Interviewer: The target is a winged helix-turn-helix domain-containing protein from Snodgrassella: MTTKAAQTIQILEYMRAGNSITPIEALQLFGCMRLGARIYDLKQDGHVINTLMVKDEKSGVRYARYSLASLD

The starting binder is an antibody Fv: VH: DVQLQESGPSLVKPSQTLSLTCSVTGDSVSSGYWSWIRKFPGNRLEYMGYVTNEGRTLYNPSLKSRISITRDTSKNQYYLDLNSVTTEDTATYYCANYSLDYWGQGTLVTVSA VL: DIVLTQSPATLSVTPGNSVSLSCRASQSVRYYVHWYQQKSHESPRLLIKYSDFLASGIPSRFRGRGRGTRFRLSINSVETEDFGMYFCQQTLRRNQTFGGGTKLEIK

This is the structural model for those sequences.
Amino acid sequence: MTTKAAQTIQILEYMRAGNSITPIEALQLFGCMRLGARIYDLKQDGHVINTLMVKDEKSGVRYARYSLASLD
Amino acid sequence: DVQLQESGPSLVKPSQTLSLTCSVTGDSVSSGYWSWIRKFPGNRLEYMGYVTNEGRTLYNPSLKSRISITRDTSKNQYYLDLNSVTTEDTATYYCANYSLDYWGQGTLVTVSA
Amino acid sequence: DIVLTQSPATLSVTPGNSVSLSCRASQSVRYYVHWYQQKSHESPRLLIKYSDFLASGIPSRFRGRGRGTRFRLSINSVETEDFGMYFCQQTLRRNQTFGGGTKLEIK
Repeated sequence: MTTKAAQTIQILEYMRAGNSITPIEALQLFGCMRLGARIYDLKQDGHVINTLMVKDEKSGVRYARYSLASLD
Repeated sequence: DVQLQESGPSLVKPSQTLSLTCSVTGDSVSSGYWSWIRKFPGNRLEYMGYVTNEGRTLYNPSLKSRISITRDTSKNQYYLDLNSVTTEDTATYYCANYSLDYWGQGTLVTVSA
Repeated sequence: DIVLTQSPATLSVTPGNSVSLSCRASQSVRYYVHWYQQKSHESPRLLIKYSDFLASGIPSRFRGRGRGTRFRLSINSVETEDFGMYFCQQTLRRNQTFGGGTKLEIK
């Protein structure tokens, strides 16, 4: 199992537990510098993922918050 | 520590609705994904479906016309309703979290005339 | 649907010996395979996640491997508490499926 595959699993498990995830959280929790790439990989495996664009009030920076979506 | 406990009738007549409750302690139903699984006589396991933290559901296609999974976050419970049961629905029913690392003890439901 | 075929159906072993249980998928499930143990009168217990990740609290004598369509669960030096049913599960597709199980019993 590659490091990229291991990070993808950690992120999937985190979201399957009912959490959403942002790039900074992926870095802090799982050492993942490329959350967008891991989300792409999950989508290619058939997972349906919501993307919510969020603005950090203090810095004004925009970033994505990802969560698993129900297909039903 | 998360604990799940199934409750409901052990005997249901054909054509009726099988209704079960899962009581969750140690975690909030509103913050996770929650599953129902059943085990038939002969040790065959079937994943039935789940409900999300937002109340959305995903159902096994073989059950989708008969199954409903709902929740009551104020009671920290979620529910299984399976309509129009037959004797083929006789099984041990389990509730579990989404990742299936916490399971209830299971409850045997017999469908018999 | 993805069919998981477990073999053998029953495996007899003397405690202290090692065993390997097989799970074969009808089409590729990449690494999305998990393994469960179920003893008599107990609920299933998660052993292995995503082919080869040991679940929390599971002894290191359990080991998973495989990718694609062929997966194995190994138990080094079987202990008496290991006897029971073992199931594999795939979660690549939304219609998640389980294998038919392998009964591990004392020889």

Where is the site?

Designer: It spans target helix residues including Ile9, Leu12, Glu13, Arg16, Ala17 and Asp45, strand residue Leu68, and loop residues including Met1, Gly18, His47 and Leu71. Numbering runs sequentially along each chain. All structures and binding changes are computed, and none is confirmed by measurement.

Interviewer: Call the best design so far the reference. After heavy Thr52→Ser, does binding go down?

Designer: No, predicted binding stays level. This CDR-H2 change removes a methyl group and keeps the hydroxyl. Neither the start nor the variant docks reliably, so there are no contacts to compare. The start remains the reference.

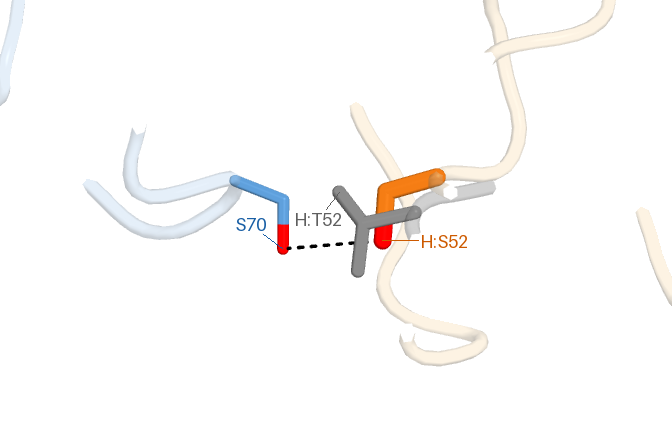
Heavy Thr52→Ser near target Ser70, with the old side chain gray, the new one orange and target residues blue. Dashes in these pictures mark polar contacts in a single prediction; the text goes by what most predictions agree on, which may be fewer bonds.

Interviewer: Following light Tyr32→Pro, how does the binder compare?

Designer: It is predicted to bind worse. Proline removes an aromatic ring and constrains the CDR-L1 backbone, but without a dependable pose the cause stays open.

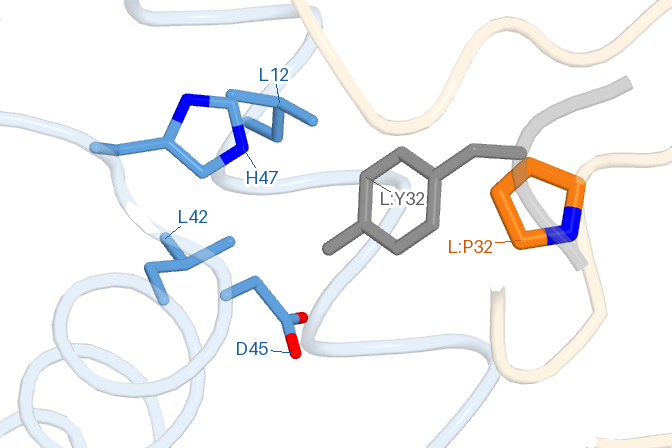
Light Tyr32→Pro with target Leu12, Leu42, Asp45 and His47.

Interviewer: What does heavy Ser31→Tyr/Gly32→Glu do to affinity?

Designer: It lowers predicted affinity. CDR-H1 gains bulk and a negative charge while losing a flexible glycine. The pose is still uncertain, and neither change can be blamed alone.

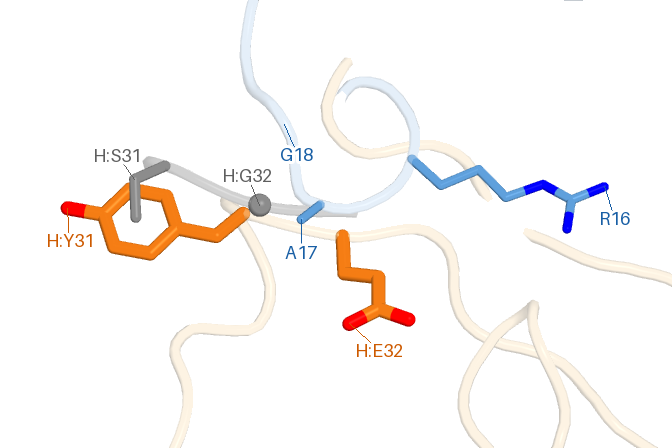
Heavy Ser31→Tyr/Gly32→Glu with target Arg16, Ala17 and Gly18.

Interviewer: What is the expected outcome of heavy Ser31→Thr?

Designer: Binding is expected to be comparable. An extra methyl group in CDR-H1 leaves the docking unresolved, and the start stays the reference.

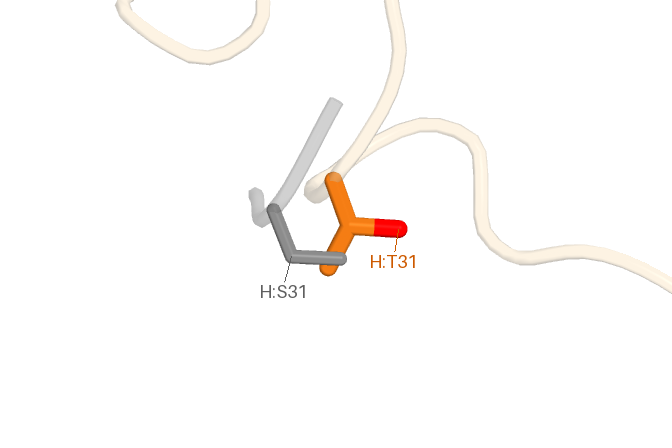
Heavy Ser31→Thr, with no target residue close enough to draw.

Interviewer: True or false: heavy Tyr98→Gln would impair recognition?

Designer: False; predicted recognition improves greatly, and this becomes the reference. The binder now takes a well-defined pose, with heavy Gln98 in CDR-H3 hydrogen-bonding to both the backbone and side chain of target Glu13. The slimmer, flexible amide plausibly fits against the helix where the ring cannot.

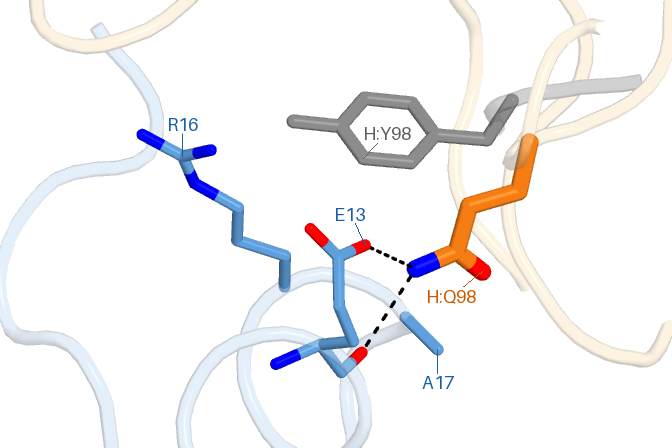
Heavy Tyr98→Gln with target Glu13, Arg16 and Ala17, the old binder laid onto the new pose.

Interviewer: Does the light Thr91→Asp variant bind more poorly than that reference?

Designer: Yes, according to the prediction. This CDR-L3 position keeps its backbone hydrogen bond to target Arg16 and adds a salt bridge to it, but the pose shifts. Although other contacts form, heavy Tyr33 stops packing against target Arg16, and heavy Asn53 and Gln98 lose their bonds to the backbones of target Ala17 and Glu13, respectively. The rearrangement seems to cost more than the charge pair gains.

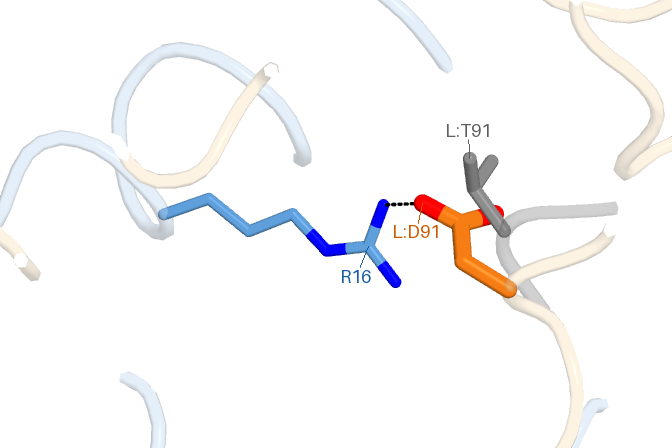
Light Thr91→Asp with target Arg16.

Interviewer: After light Thr91→Ser, does binding go down?

Designer: No, modelled binding stays level, so threonine stays. The bond to target Arg16 persists, and light Arg94 now rests against that residue too. Since the bond uses the binder's backbone, either small, neutral side chain apparently serves.

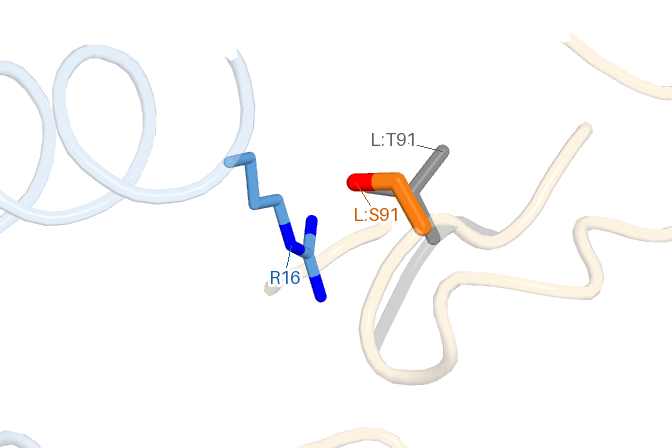
Light Thr91→Ser with target Arg16.

Interviewer: How does light Tyr32→Glu compare with the reference?

Designer: It is predicted to bind worse. The tyrosine lies against target Leu12 and Asp45 and hydrogen-bonds to Asp45 and His47. Glutamate keeps a bond to target His47 and forms a salt bridge with Arg16, but gives up the rest, while light Arg93 loses its bond to the target Asp45 backbone. With proline also faring worse, the ring and its hydroxyl appear to matter.

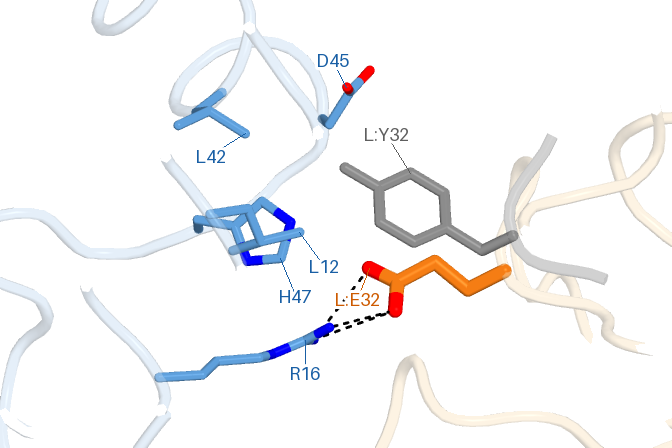
Light Tyr32→Glu with target Leu12, Arg16, Leu42, Asp45 and His47.

Interviewer: What does light Arg93→Lys do to affinity?

Designer: Nothing meaningful in the prediction, so arginine stays. Its hydrogen bond from CDR-L3 to the target Asp45 backbone is lost, and lysine only grazes target Arg16. Light Arg94 may compensate by packing against target Arg16 and bonding to the Ser70 backbone.

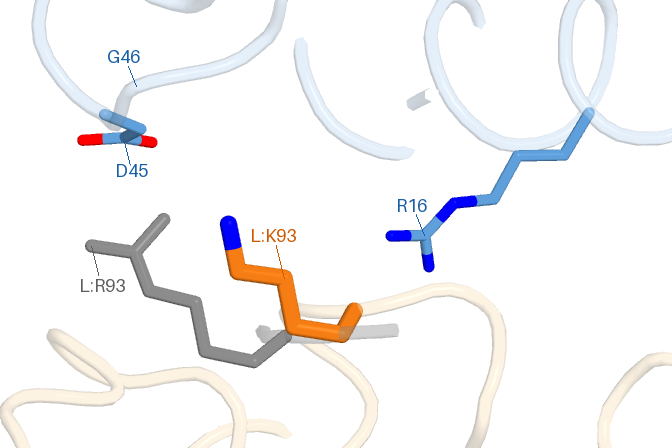
Light Arg93→Lys with target Arg16, Asp45 and Gly46.

Interviewer: What is expected of light Phe53→Leu?

Designer: Expected binding is comparable. In CDR-L2, phenylalanine just brushes target Met1, whereas leucine sits more firmly against it. Either hydrophobic side chain seems adequate, and the reference keeps phenylalanine.

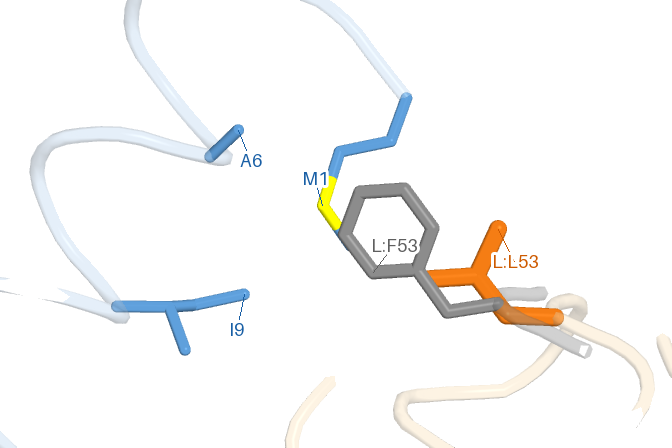
Light Phe53→Leu with target Met1, Ala6 and Ile9.

Interviewer: True or false: light Gln96→Tyr would impair recognition?

Designer: False; computed recognition improves, and the change is carried forward. The CDR-L3 glutamine has no lasting target contact, and tyrosine only skims target Arg16 and Leu71. Elsewhere, heavy Tyr33 gains a hydrogen bond to target Glu13 and packing against Ala17, and heavy Tyr50 meets target Leu71, though light Arg93 loses its bond to target Asp45. The ring may act indirectly, by seating the heavy chain's aromatic residues.

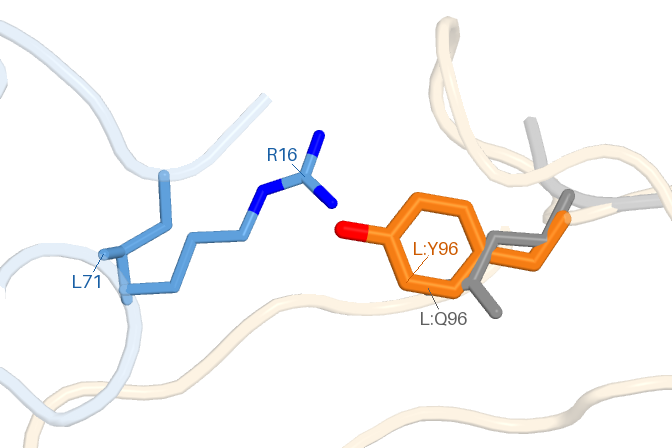
Light Gln96→Tyr with target Arg16 and Leu71.

Interviewer: Does the heavy Thr52→Asn/Glu54→Lys variant bind more poorly?

Designer: No, it is predicted to bind more strongly and becomes the reference. The old CDR-H2 residues simply rest against target Ala17 and Gly18. The new ones keep that packing and add hydrogen bonds to the target backbone, asparagine at Arg16 and lysine at Gly18. Light Arg93 regains its bond to target Asp45, while light Tyr31 loses its own. Exposed carbonyls at a helix end plausibly suit these donors, but neither change can take the credit alone.

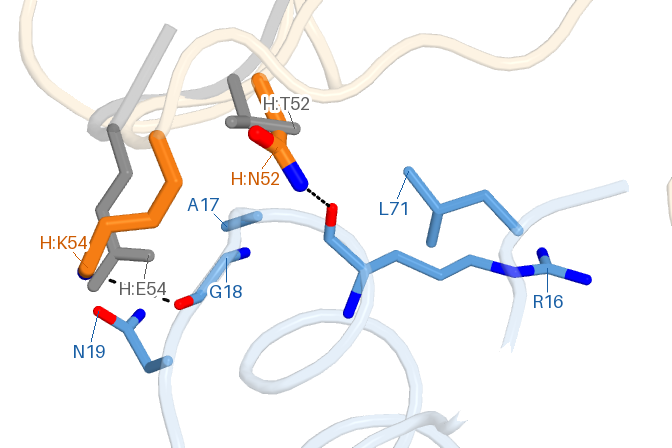
Heavy Thr52→Asn/Glu54→Lys with target Arg16, Ala17, Gly18, Asn19 and Leu71.

Interviewer: After light Tyr50→Trp, does binding go down?

Designer: No, predicted binding goes up, making this the reference. Both CDR-L2 rings cover target Met1 and Ile9, but tryptophan trades tyrosine's hydrogen bond with target Glu13 for packing against it. The broader ring seems to outweigh both that bond and the lost packing of light Tyr96 against target Arg16.

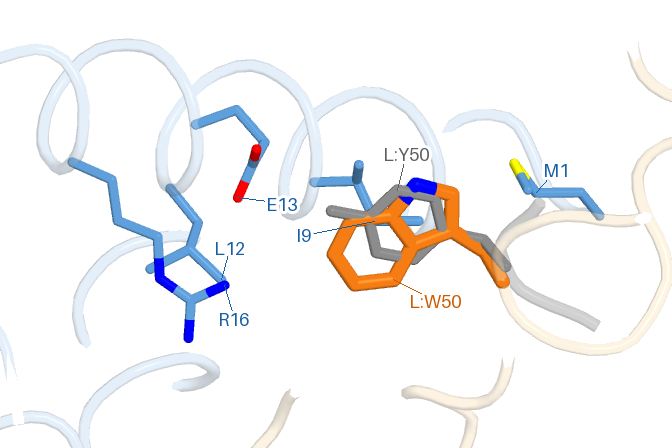
Light Tyr50→Trp with target Met1, Ile9, Leu12, Glu13 and Arg16.

Interviewer: Following light Trp50→Phe, how does the binder compare?

Designer: It is predicted to bind worse. Phenylalanine still contacts target Met1 and Ile9 but not Glu13, and light Tyr32 loses its packing against target Asp45 and its bond to His47. Tryptophan outdoes both smaller rings, which suggests that coverage counts here.

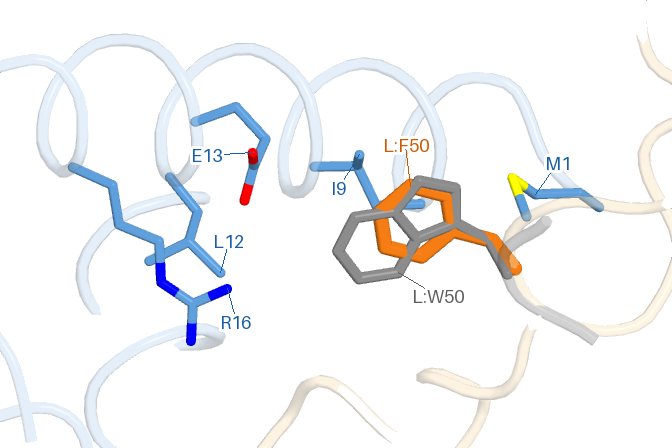
Light Trp50→Phe with target Met1, Ile9, Leu12, Glu13 and Arg16.

Interviewer: What does heavy Lys54→Arg/light Tyr31→Leu do to affinity?

Designer: It lowers computed affinity. Arginine stays against target Gly18 but lacks lysine's hydrogen bond to its backbone. In CDR-L1, leucine gives up tyrosine's packing against target Ile9 and scarcely reaches Ala5. Heavy Leu58 and light Phe53 also lose their packing against target Asp72 and Met1, respectively. Either change, or both, could be responsible.

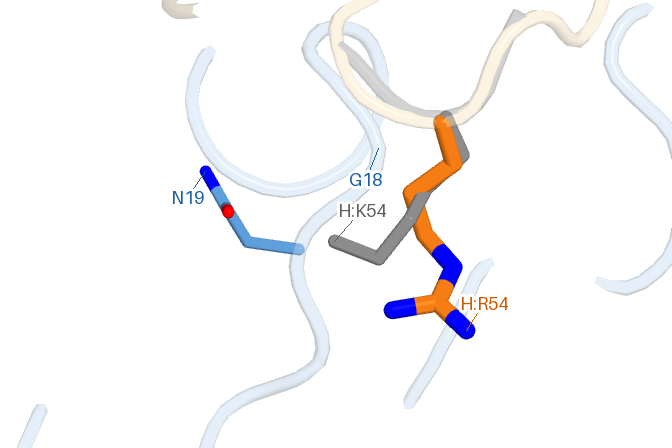
Heavy Lys54→Arg with target Gly18 and Asn19.

Interviewer: Which design is best overall?

Designer: The one with heavy Thr52→Asn/Glu54→Lys/Tyr98→Gln and light Tyr50→Trp/Gln96→Tyr. It has a confidently modelled interface and is predicted to bind far better than the start. Its sequence is: VH: DVQLQESGPSLVKPSQTLSLTCSVTGDSVSSGYWSWIRKFPGNRLEYMGYVNNKGRTLYNPSLKSRISITRDTSKNQYYLDLNSVTTEDTATYYCANQSLDYWGQGTLVTVSA VL: DIVLTQSPATLSVTPGNSVSLSCRASQSVRYYVHWYQQKSHESPRLLIKWSDFLASGIPSRFRGRGRGTRFRLSINSVETEDFGMYFCQQTLRRNYTFGGGTKLEIK

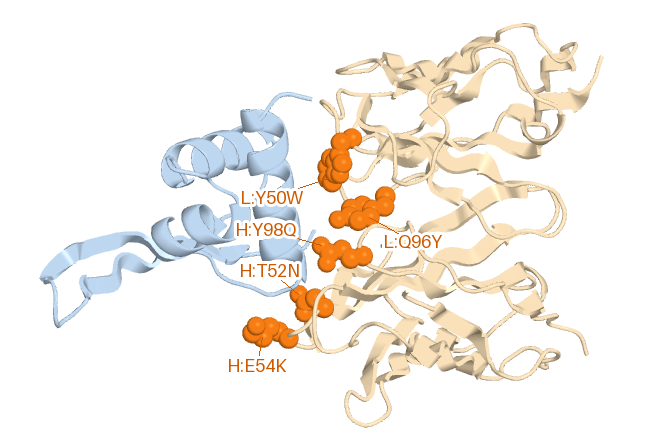
The final complex, with the target pale blue, the binder pale orange and side chains that differ from the start as orange spheres.

Interviewer: What does this target want from a binder?

Designer: The predictions favor hydrogen-bond donors along target Glu13 to Gly18. Glutamine at heavy 98 brings the largest gain, and asparagine at heavy 52 with lysine at heavy 54 adds bonds to the target backbone.

They also favor aromatic cover on the helices: tryptophan at light 50 over target Ile9 and Glu13, tyrosine at light 32 against target Leu12 and Asp45, and tyrosine at light 96, which bonds to target Arg16 in the final model. Heavy Tyr33 spans target Glu13, Arg16 and Ala17, heavy Tyr50, Arg56 and Leu58 meet target Leu71, and light Arg30 pairs with target Asp45, though no variant tests these positions.

Conservative swaps at light 53, 91 and 93 are tolerated. The predictions argue against smaller rings at light 50, proline at light 32, and the pairs heavy Ser31→Tyr/Gly32→Glu and heavy Lys54→Arg/light Tyr31→Leu. They also disfavor acids at light 32 or 91, where a salt bridge to target Arg16 comes with the loss of existing contacts.